Side-chain substitutions in a minibinder against a Holdemania protein

The starting design is a helical minibinder of 83 residues that sits against its target, a rubrerythrin rubredoxin-like domain-containing protein from Holdemania, mainly through its first and fourth helices.

Target: MLKKCEVCGLILDSELIQDRCPKCQADASRFRTLSREETEKVTRSHLTNSLLTELAAAAEHQVRLAEKGIADQLDPGCIQTFELALRQAVLLRQMIRAEIAIHTGKEKW

Starting design: GLSKKAKEELRKNYLRLLKERRKAASKGKKISYDSFKKALKEFAKVDPKLAKRISKVILNKKVKDGDKLFYTFQQFYISFYLQ

Here is the predicted structure of the unmutated complex.
């Protein structure tokens, strides 16, 4: 069964919980059991969450490439291309972060 | 939060574990316990205190289910990614 730390929101299988939350150090008594509906939502989200984390990494890589390309200053056409790539990757990174936060149930932090 | 170097190392290890889990799943298998051991050993080179805390949870001898361990590692990754 899945449990969630009421202090920091970390979700762990109950078999992996010891004496304290490994992230925030709150006592294990602060873990609450997820309902069936909550557990199904987490489980149903596994593929999408994995894809979102990969996409976040890809967006971060695109930001770095675009920043380097702008800094190289080869010509206006290349700079325009990297500036577009930067704007798109920054927006995408922000959207992905928002989705991941919603999925972890901590957009109310 | 984590240092920039620790965030980058955690990201690299997470992405490697995700790829390994996906490959194992395509063969009807679960990612091995040893994959987590290797990843946390590499992370310990950058942040040994956090690696020890995560290892107490992930590298326990009681639970070796690769999917449970992977989604637990993902929770750690996401929580630090959002910081």
């Amino acid at each position: 069964m899945l449990k969630k730390c009421e202090v920091c929101g970390l979700i762990l299988d109950s078999e992996l919980i010891q004496d304290r939350c490994p992230k925030c150090q709150a006592d294990a008594s602060r873990f609450r059991t997820l309902s069936r509906e909550e557990t199904e939502k987490v489980t149903r989200s596994h593929l999408t969450n994995s894809l979102l984390t990969e996409l976040a990494a890809a967006a971060e890589h695109q930001v770095r490439l675009a920043e380097k390309g702008i800094a190289d200053q080869l010509d206006p056409g290349c700079i325009q291309t990297f500036e577009l790539a930067l704007r798109q990757a920054v927006l995408l990174r922000q959207m992905i972060r928002a989705e991941i936060a919603i999925h972890t149930g901590k957009e109310k932090w | 939060g984590l240092s920039k170097k620790a965030k980058e190392e955690l990201r690299k290890n997470y992405l490697r574990l995700l790829k390994e889990r996906r490959k194992a799943a395509s063969k009807g298998k679960k990612i091995s316990y040893d994959s987590f051991k290797k990843a946390l050993k590499e992370f310990a080179k950058v942040d040994p205190k956090l690696a020890k805390r995560i290892s107490k949870v992930i590298l326990n001898k009681k639970v070796k289910d690769g999917d449970k361990l992977f989604y637990t590692f993902q929770q750690f990754y996401i929580s630090f990614y959002l910081q």

Binder helix 1 lies along the target helix carrying Thr53 and Glu54, while helix 3 meets the target loop around Pro22. Helix 4 spans both regions and reaches target Ile11 and Ile100. Every structure and outcome here reflects how a prediction model sees the interface, not a laboratory measurement. Each mutant is built on the current lead, the best binder so far, and compared with it.

The first mutant carries p.Leu82Phe in helix 4, where leucine touches target Arg97, Ile100 and Ala101. The substitution is predicted to strengthen binding and is carried forward. Phenylalanine gives up Ala101 and a backbone hydrogen bond to Arg97 but reaches target Ala56, so its ring probably fills this largely nonpolar patch better.

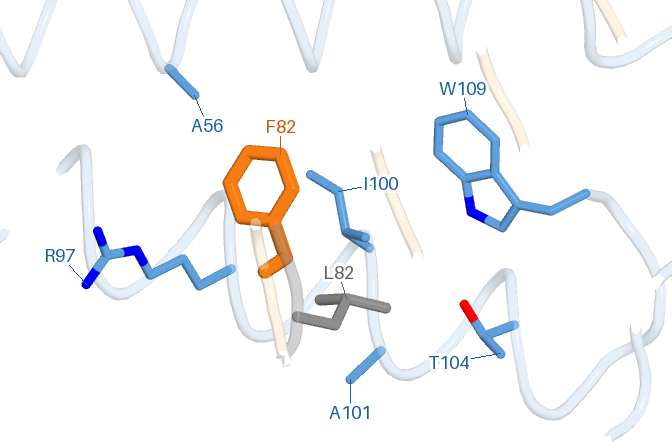
Binder p.Leu82Phe near target Ala56, Arg97 and Ile100, with the old side chain gray, the new one orange and target residues blue. Only one of the repeated predictions is pictured each time, with dashes for its possible hydrogen bonds; the description keeps to bonds found in a majority of the models.

Next, p.Arg11Glu replaces a helix 1 arginine beside target Glu60 and Arg64, and p.Gln74Glu replaces a helix 4 glutamine touching target Ser50 and Trp109. Predicted affinity falls sharply. Binder Glu11 forms a salt bridge with Arg64, while Glu74 keeps the Ser50 hydrogen bond but loses Trp109. The cost of partly burying a charge at position 74 may outweigh the new pairing.

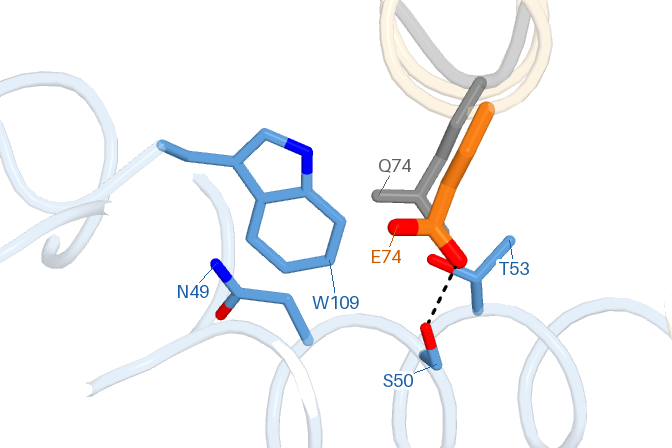
Binder p.Gln74Glu beside target Asn49, Ser50 and Trp109.

In helix 4, p.Gln75Arg and p.Ser79Ala come together. The glutamine touches target Leu10, Ile11 and Trp109, and the serine hydrogen-bonds to target Lys23. This mutant is predicted to bind far better and becomes the current lead. Arginine, like glutamine, hydrogen-bonds to the backbones of Ile11 and Trp109, perhaps with better reach, while alanine rests against Lys23 and Trp109. Binder Gln83 also gains hydrogen bonds to target Lys23 and Thr104.

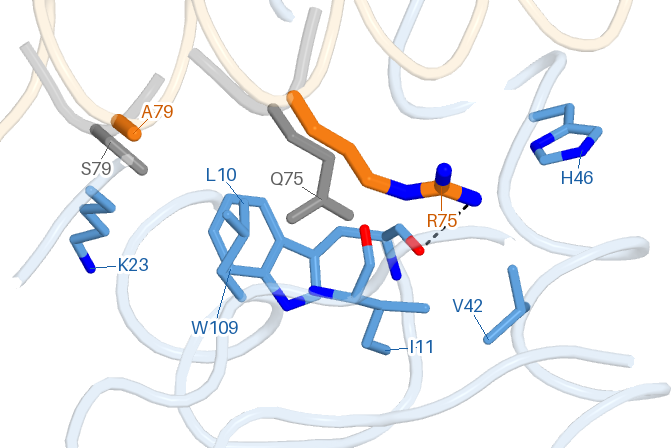
Binder p.Gln75Arg and p.Ser79Ala with target Ile11, Lys23 and Trp109.

The pair p.Tyr71Gln and p.Phe82Glu replaces helix 4 rings that contact target His46 and the Ala56 patch, respectively. The result is far inferior by the score. Glutamine adds a hydrogen bond to His46, but glutamate retains only target Ile100. A carboxylate probably suits that surface poorly, even with target Arg97 nearby.

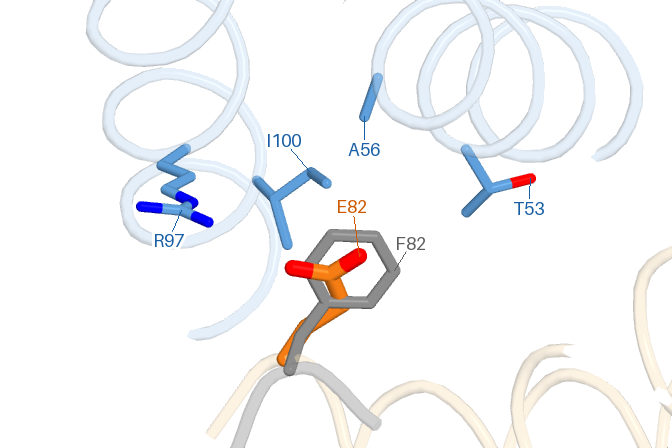
Binder p.Phe82Glu facing target Ala56, Arg97 and Ile100.

With p.Arg53Gly and p.Phe80Gly, the residues replaced are a helix 3 arginine, hydrogen-bonded to the backbone of target Pro22, and a helix 4 ring that grazes target Pro22 and Lys23. The pair is predicted to weaken binding greatly. Neither glycine holds a lasting contact, and their flexibility may also destabilize the helices.

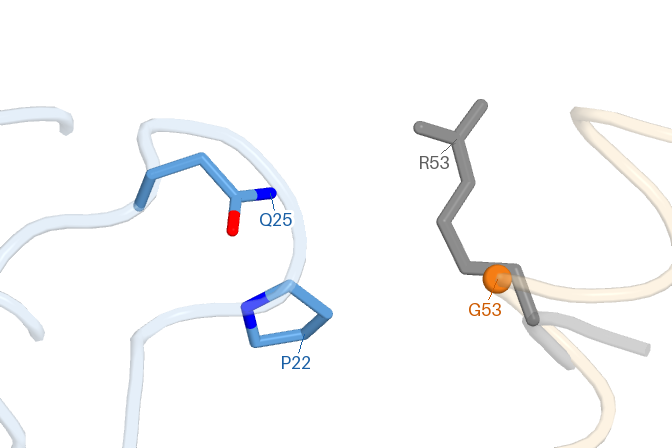
Binder p.Arg53Gly near target Pro22 and Gln25.

On its own, p.Phe82Pro replaces the ring lying against target Ala56, Arg97 and Ile100. Predicted affinity falls steeply. Proline makes no stable contact there, so the likely cause is lost packing, possibly compounded by distortion of the helix end.

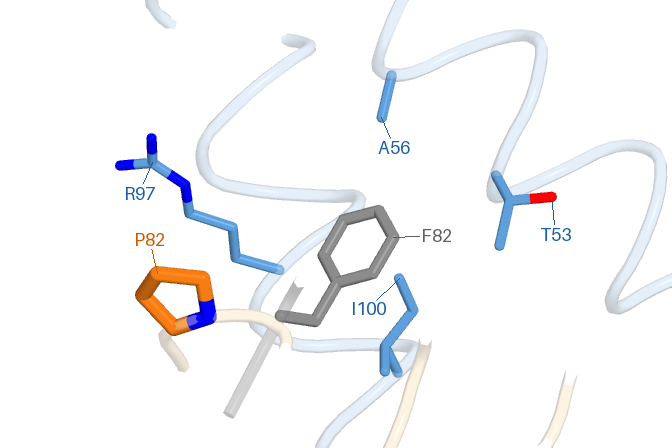
Binder p.Phe82Pro opposite target Ala56, Arg97 and Ile100.

The substitution p.Arg53Ile revisits the arginine that bonds to the backbone of target Pro22. This mutant is predicted to bind worse. Isoleucine touches Pro22, but its side chain cannot donate a hydrogen bond, which suggests that nonpolar contact is an inadequate replacement here.

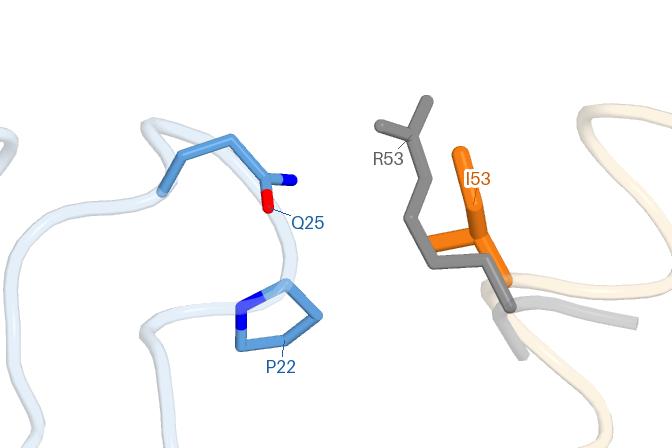
Binder p.Arg53Ile beside target Pro22 and Gln25.

In helix 4, p.Ile78Thr alters a residue nestled among target Thr53, Ile100 and Trp109. It is predicted to weaken binding substantially. Threonine keeps these neighbors and even hydrogen-bonds to Trp109, but that bond apparently cannot repay the loss of nonpolar bulk.

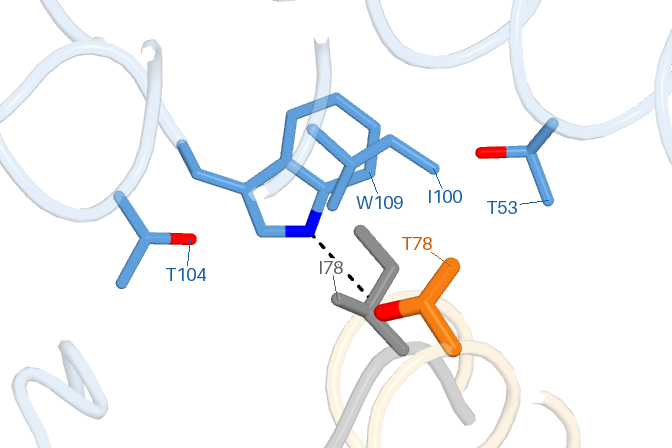
Binder p.Ile78Thr among target Thr53, Ile100 and Trp109.

Another mutant combines p.Tyr14Ser, at a helix 1 tyrosine hydrogen-bonded to target Thr53, with p.Phe82Tyr, at the ring on the target's Ala56 patch. By the score, it is much inferior. Serine loses Thr53, probably because it is too short, and the new tyrosine keeps target Arg97 and Ile100 but loses Ala56. Either change could be responsible.

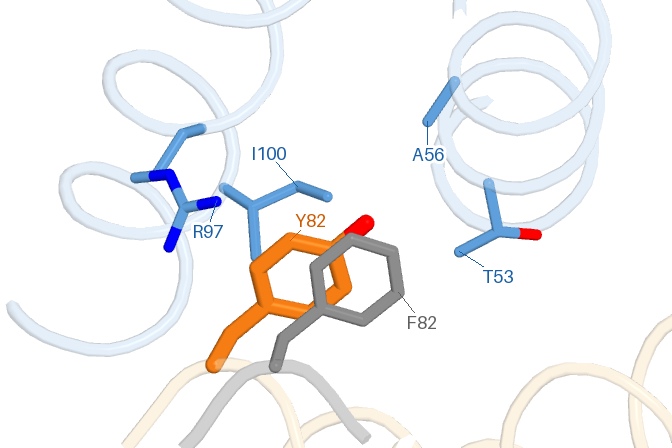
Binder p.Phe82Tyr with target Ala56, Arg97 and Ile100.

Within helix 1, p.Arg11Phe changes an arginine that brushes target Ala57 and Glu60, and p.Tyr14Ile changes the partner of target Thr53. The mutant is predicted to bind much worse. Neither new residue settles against the target. This again hints that the tyrosine's reach and hydroxyl matter, although it is not changed alone.

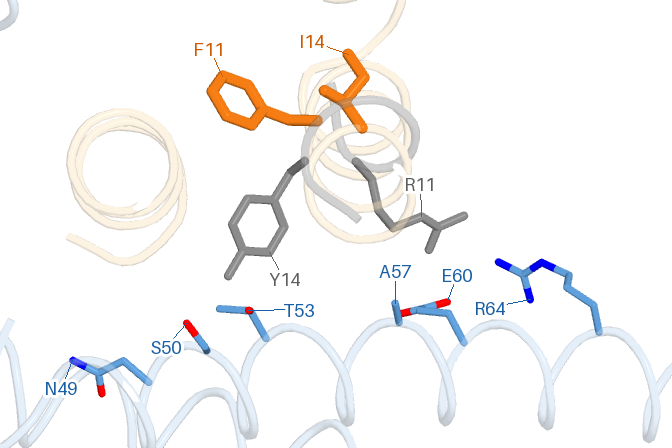
Binder p.Tyr14Ile and p.Arg11Phe near target Thr53, Ala57 and Glu60.

The substitution p.Phe76Trp enlarges a helix 4 ring resting on target Pro22. Predicted affinity falls markedly. Tryptophan keeps Pro22 and adds target Leu10, but binder Lys56 loses its salt bridge to target Asp19, and binder Arg75 its hydrogen bond to target Trp109. The larger ring may shift how the binder sits.

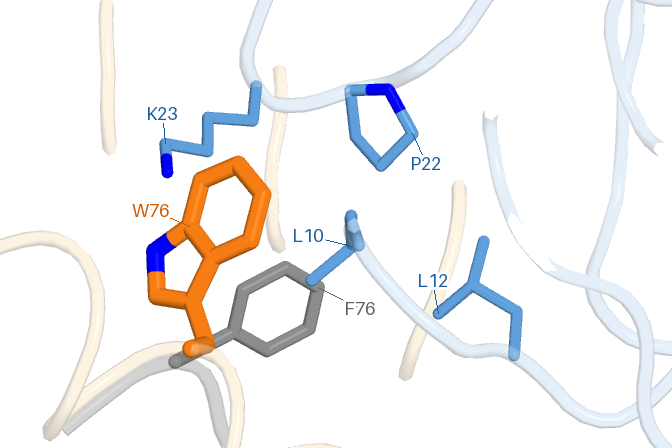
Binder p.Phe76Trp beside target Leu10, Leu12 and Pro22.

Next come p.Phe76Leu and p.Phe80Trp, at the ring on target Pro22 and its neighbor skimming target Pro22 and Lys23. Together they are predicted to weaken binding. Leucine touches target Leu10 and Pro22, and tryptophan meets Lys23, but the same bonds from binder Lys56 and Arg75 disappear. Shape, rather than size alone, may matter at position 76.

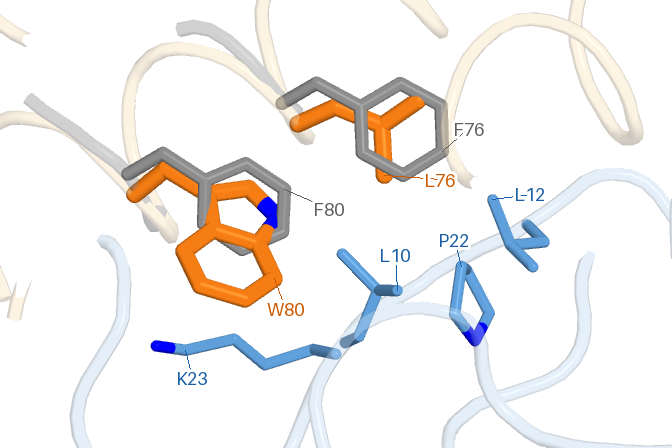
Binder p.Phe76Leu and p.Phe80Trp with target Leu10, Pro22 and Lys23.

The pair p.Val57Thr and p.Tyr71Ile changes a helix 3 valine against target Pro22 and the tyrosine against target His46. This mutant is inferior by the score. Isoleucine maintains the His46 contact, whereas threonine only grazes target Leu12, Leu16 and Pro22. Its hydroxyl may be a poor match for those nonpolar neighbors.

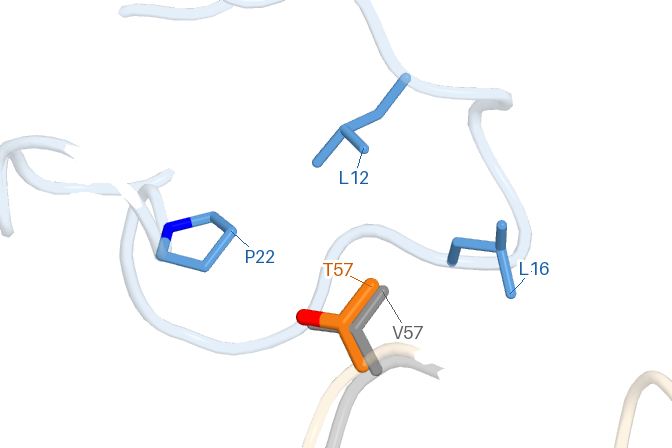
Binder p.Val57Thr near target Leu12, Leu16 and Pro22.

The reversion p.Arg75Gln replaces the arginine bonded to the backbones of target Ile11 and Trp109, leaving binder Ala79 in place. The mutant is predicted to bind far worse. Glutamine makes only glancing contact with target Leu10, Ile11 and Val42. This isolates the arginine as important to the current lead, probably through its backbone hydrogen bonds.

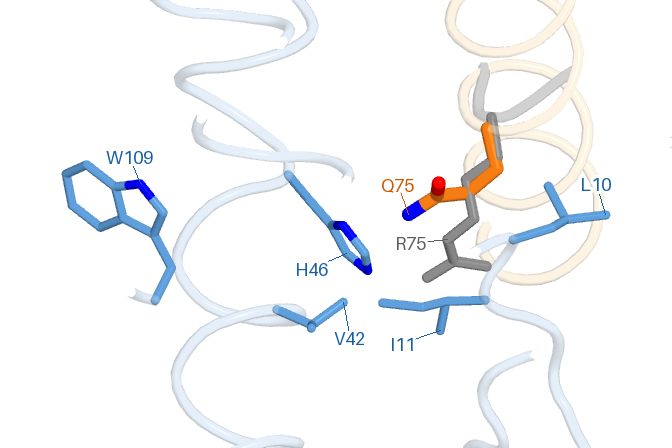
Binder p.Arg75Gln among target Leu10, Ile11, Val42 and Trp109.

With p.Ile78Val, the side chain touching target Thr53, Ile100 and Trp109 becomes one carbon smaller. There is a large fall in predicted affinity. Valine reaches only Trp109. Since the similarly sized threonine also fares poorly, the site seems to need isoleucine's full nonpolar volume.

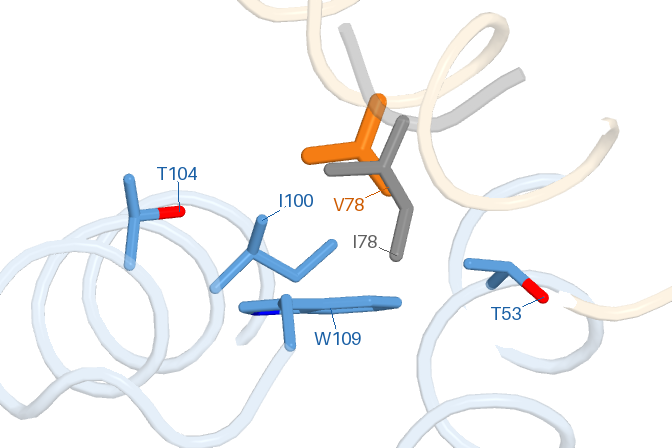
Binder p.Ile78Val facing target Thr53, Ile100 and Trp109.

The substitutions p.Leu18Val in helix 1 and p.Tyr77Phe in helix 4 affect residues lying against target Glu54 and Thr53, respectively. They are predicted to weaken binding considerably. Phenylalanine preserves the Thr53 contact, while valine scarcely reaches Glu54. Valine's shorter reach and lower helix preference may contribute, as may the missing tyrosine hydroxyl.

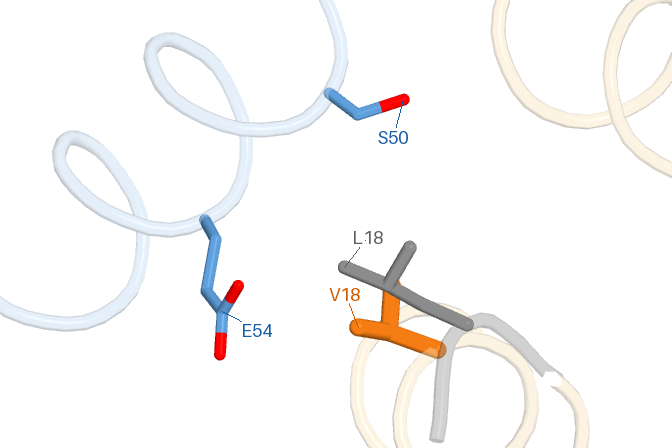
Binder p.Leu18Val beside target Ser50 and Glu54.

In helix 4, p.Phe70Leu changes a ring lightly touching target Ser50, while p.Gln83Asp changes the terminal residue hydrogen-bonded to target Lys23 and Thr104. The combination is greatly inferior by the score. Leucine has no persistent target contact, and aspartate forms a salt bridge with Lys23 but loses Thr104. Contacts along binder helices 1 and 3 also change, suggesting a wider shift in fit.

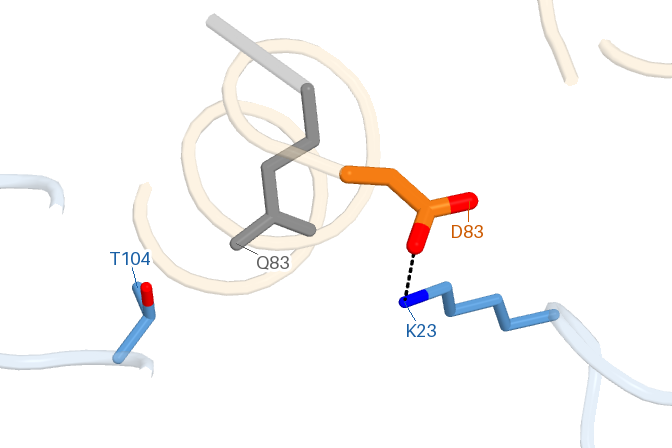
Binder p.Gln83Asp with target Lys23 and Thr104.

The best design overall is therefore the third mutant, carrying p.Gln75Arg, p.Ser79Ala and p.Leu82Phe. It is predicted to bind far better than the starting design, and its interface is modelled with confidence.

Final design: GLSKKAKEELRKNYLRLLKERRKAASKGKKISYDSFKKALKEFAKVDPKLAKRISKVILNKKVKDGDKLFYTFQRFYIAFYFQ

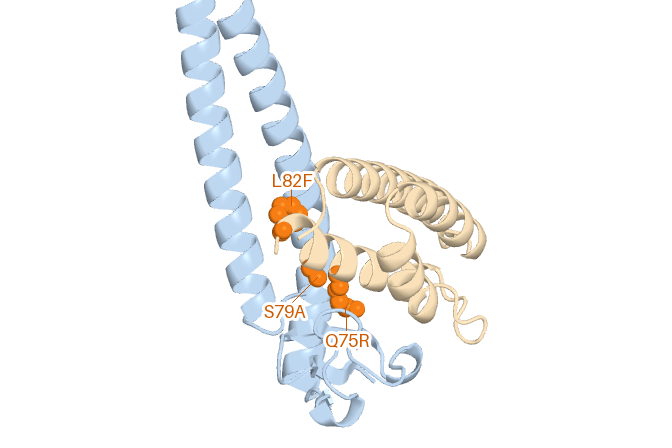
The final complex, with the target pale blue, the binder pale orange and the side chains from p.Gln75Arg, p.Ser79Ala and p.Leu82Phe as orange spheres.

The predictions favor an interface centered on binder helix 4. Single substitutions support arginine at 75 for the backbones of target Ile11 and Trp109, isoleucine at 78 among target Thr53, Ile100 and Trp109, and phenylalanine at 82 against target Ala56, Arg97 and Ile100. They also support phenylalanine at 76 and, in helix 3, arginine at 53, both engaging target Pro22. Evidence for binder Tyr14, Leu18, Val57, Gln74, Ala79 and Gln83 is less direct, because it comes from paired changes.

The predictions argue against shrinking position 78, enlarging position 76 or placing proline at 82, and more tentatively against glycine in the helices or acidic residues at 74, 82 and 83. On this target, they favor preserving close nonpolar fit and hydrogen bonds to the backbone over adding a salt bridge at their expense.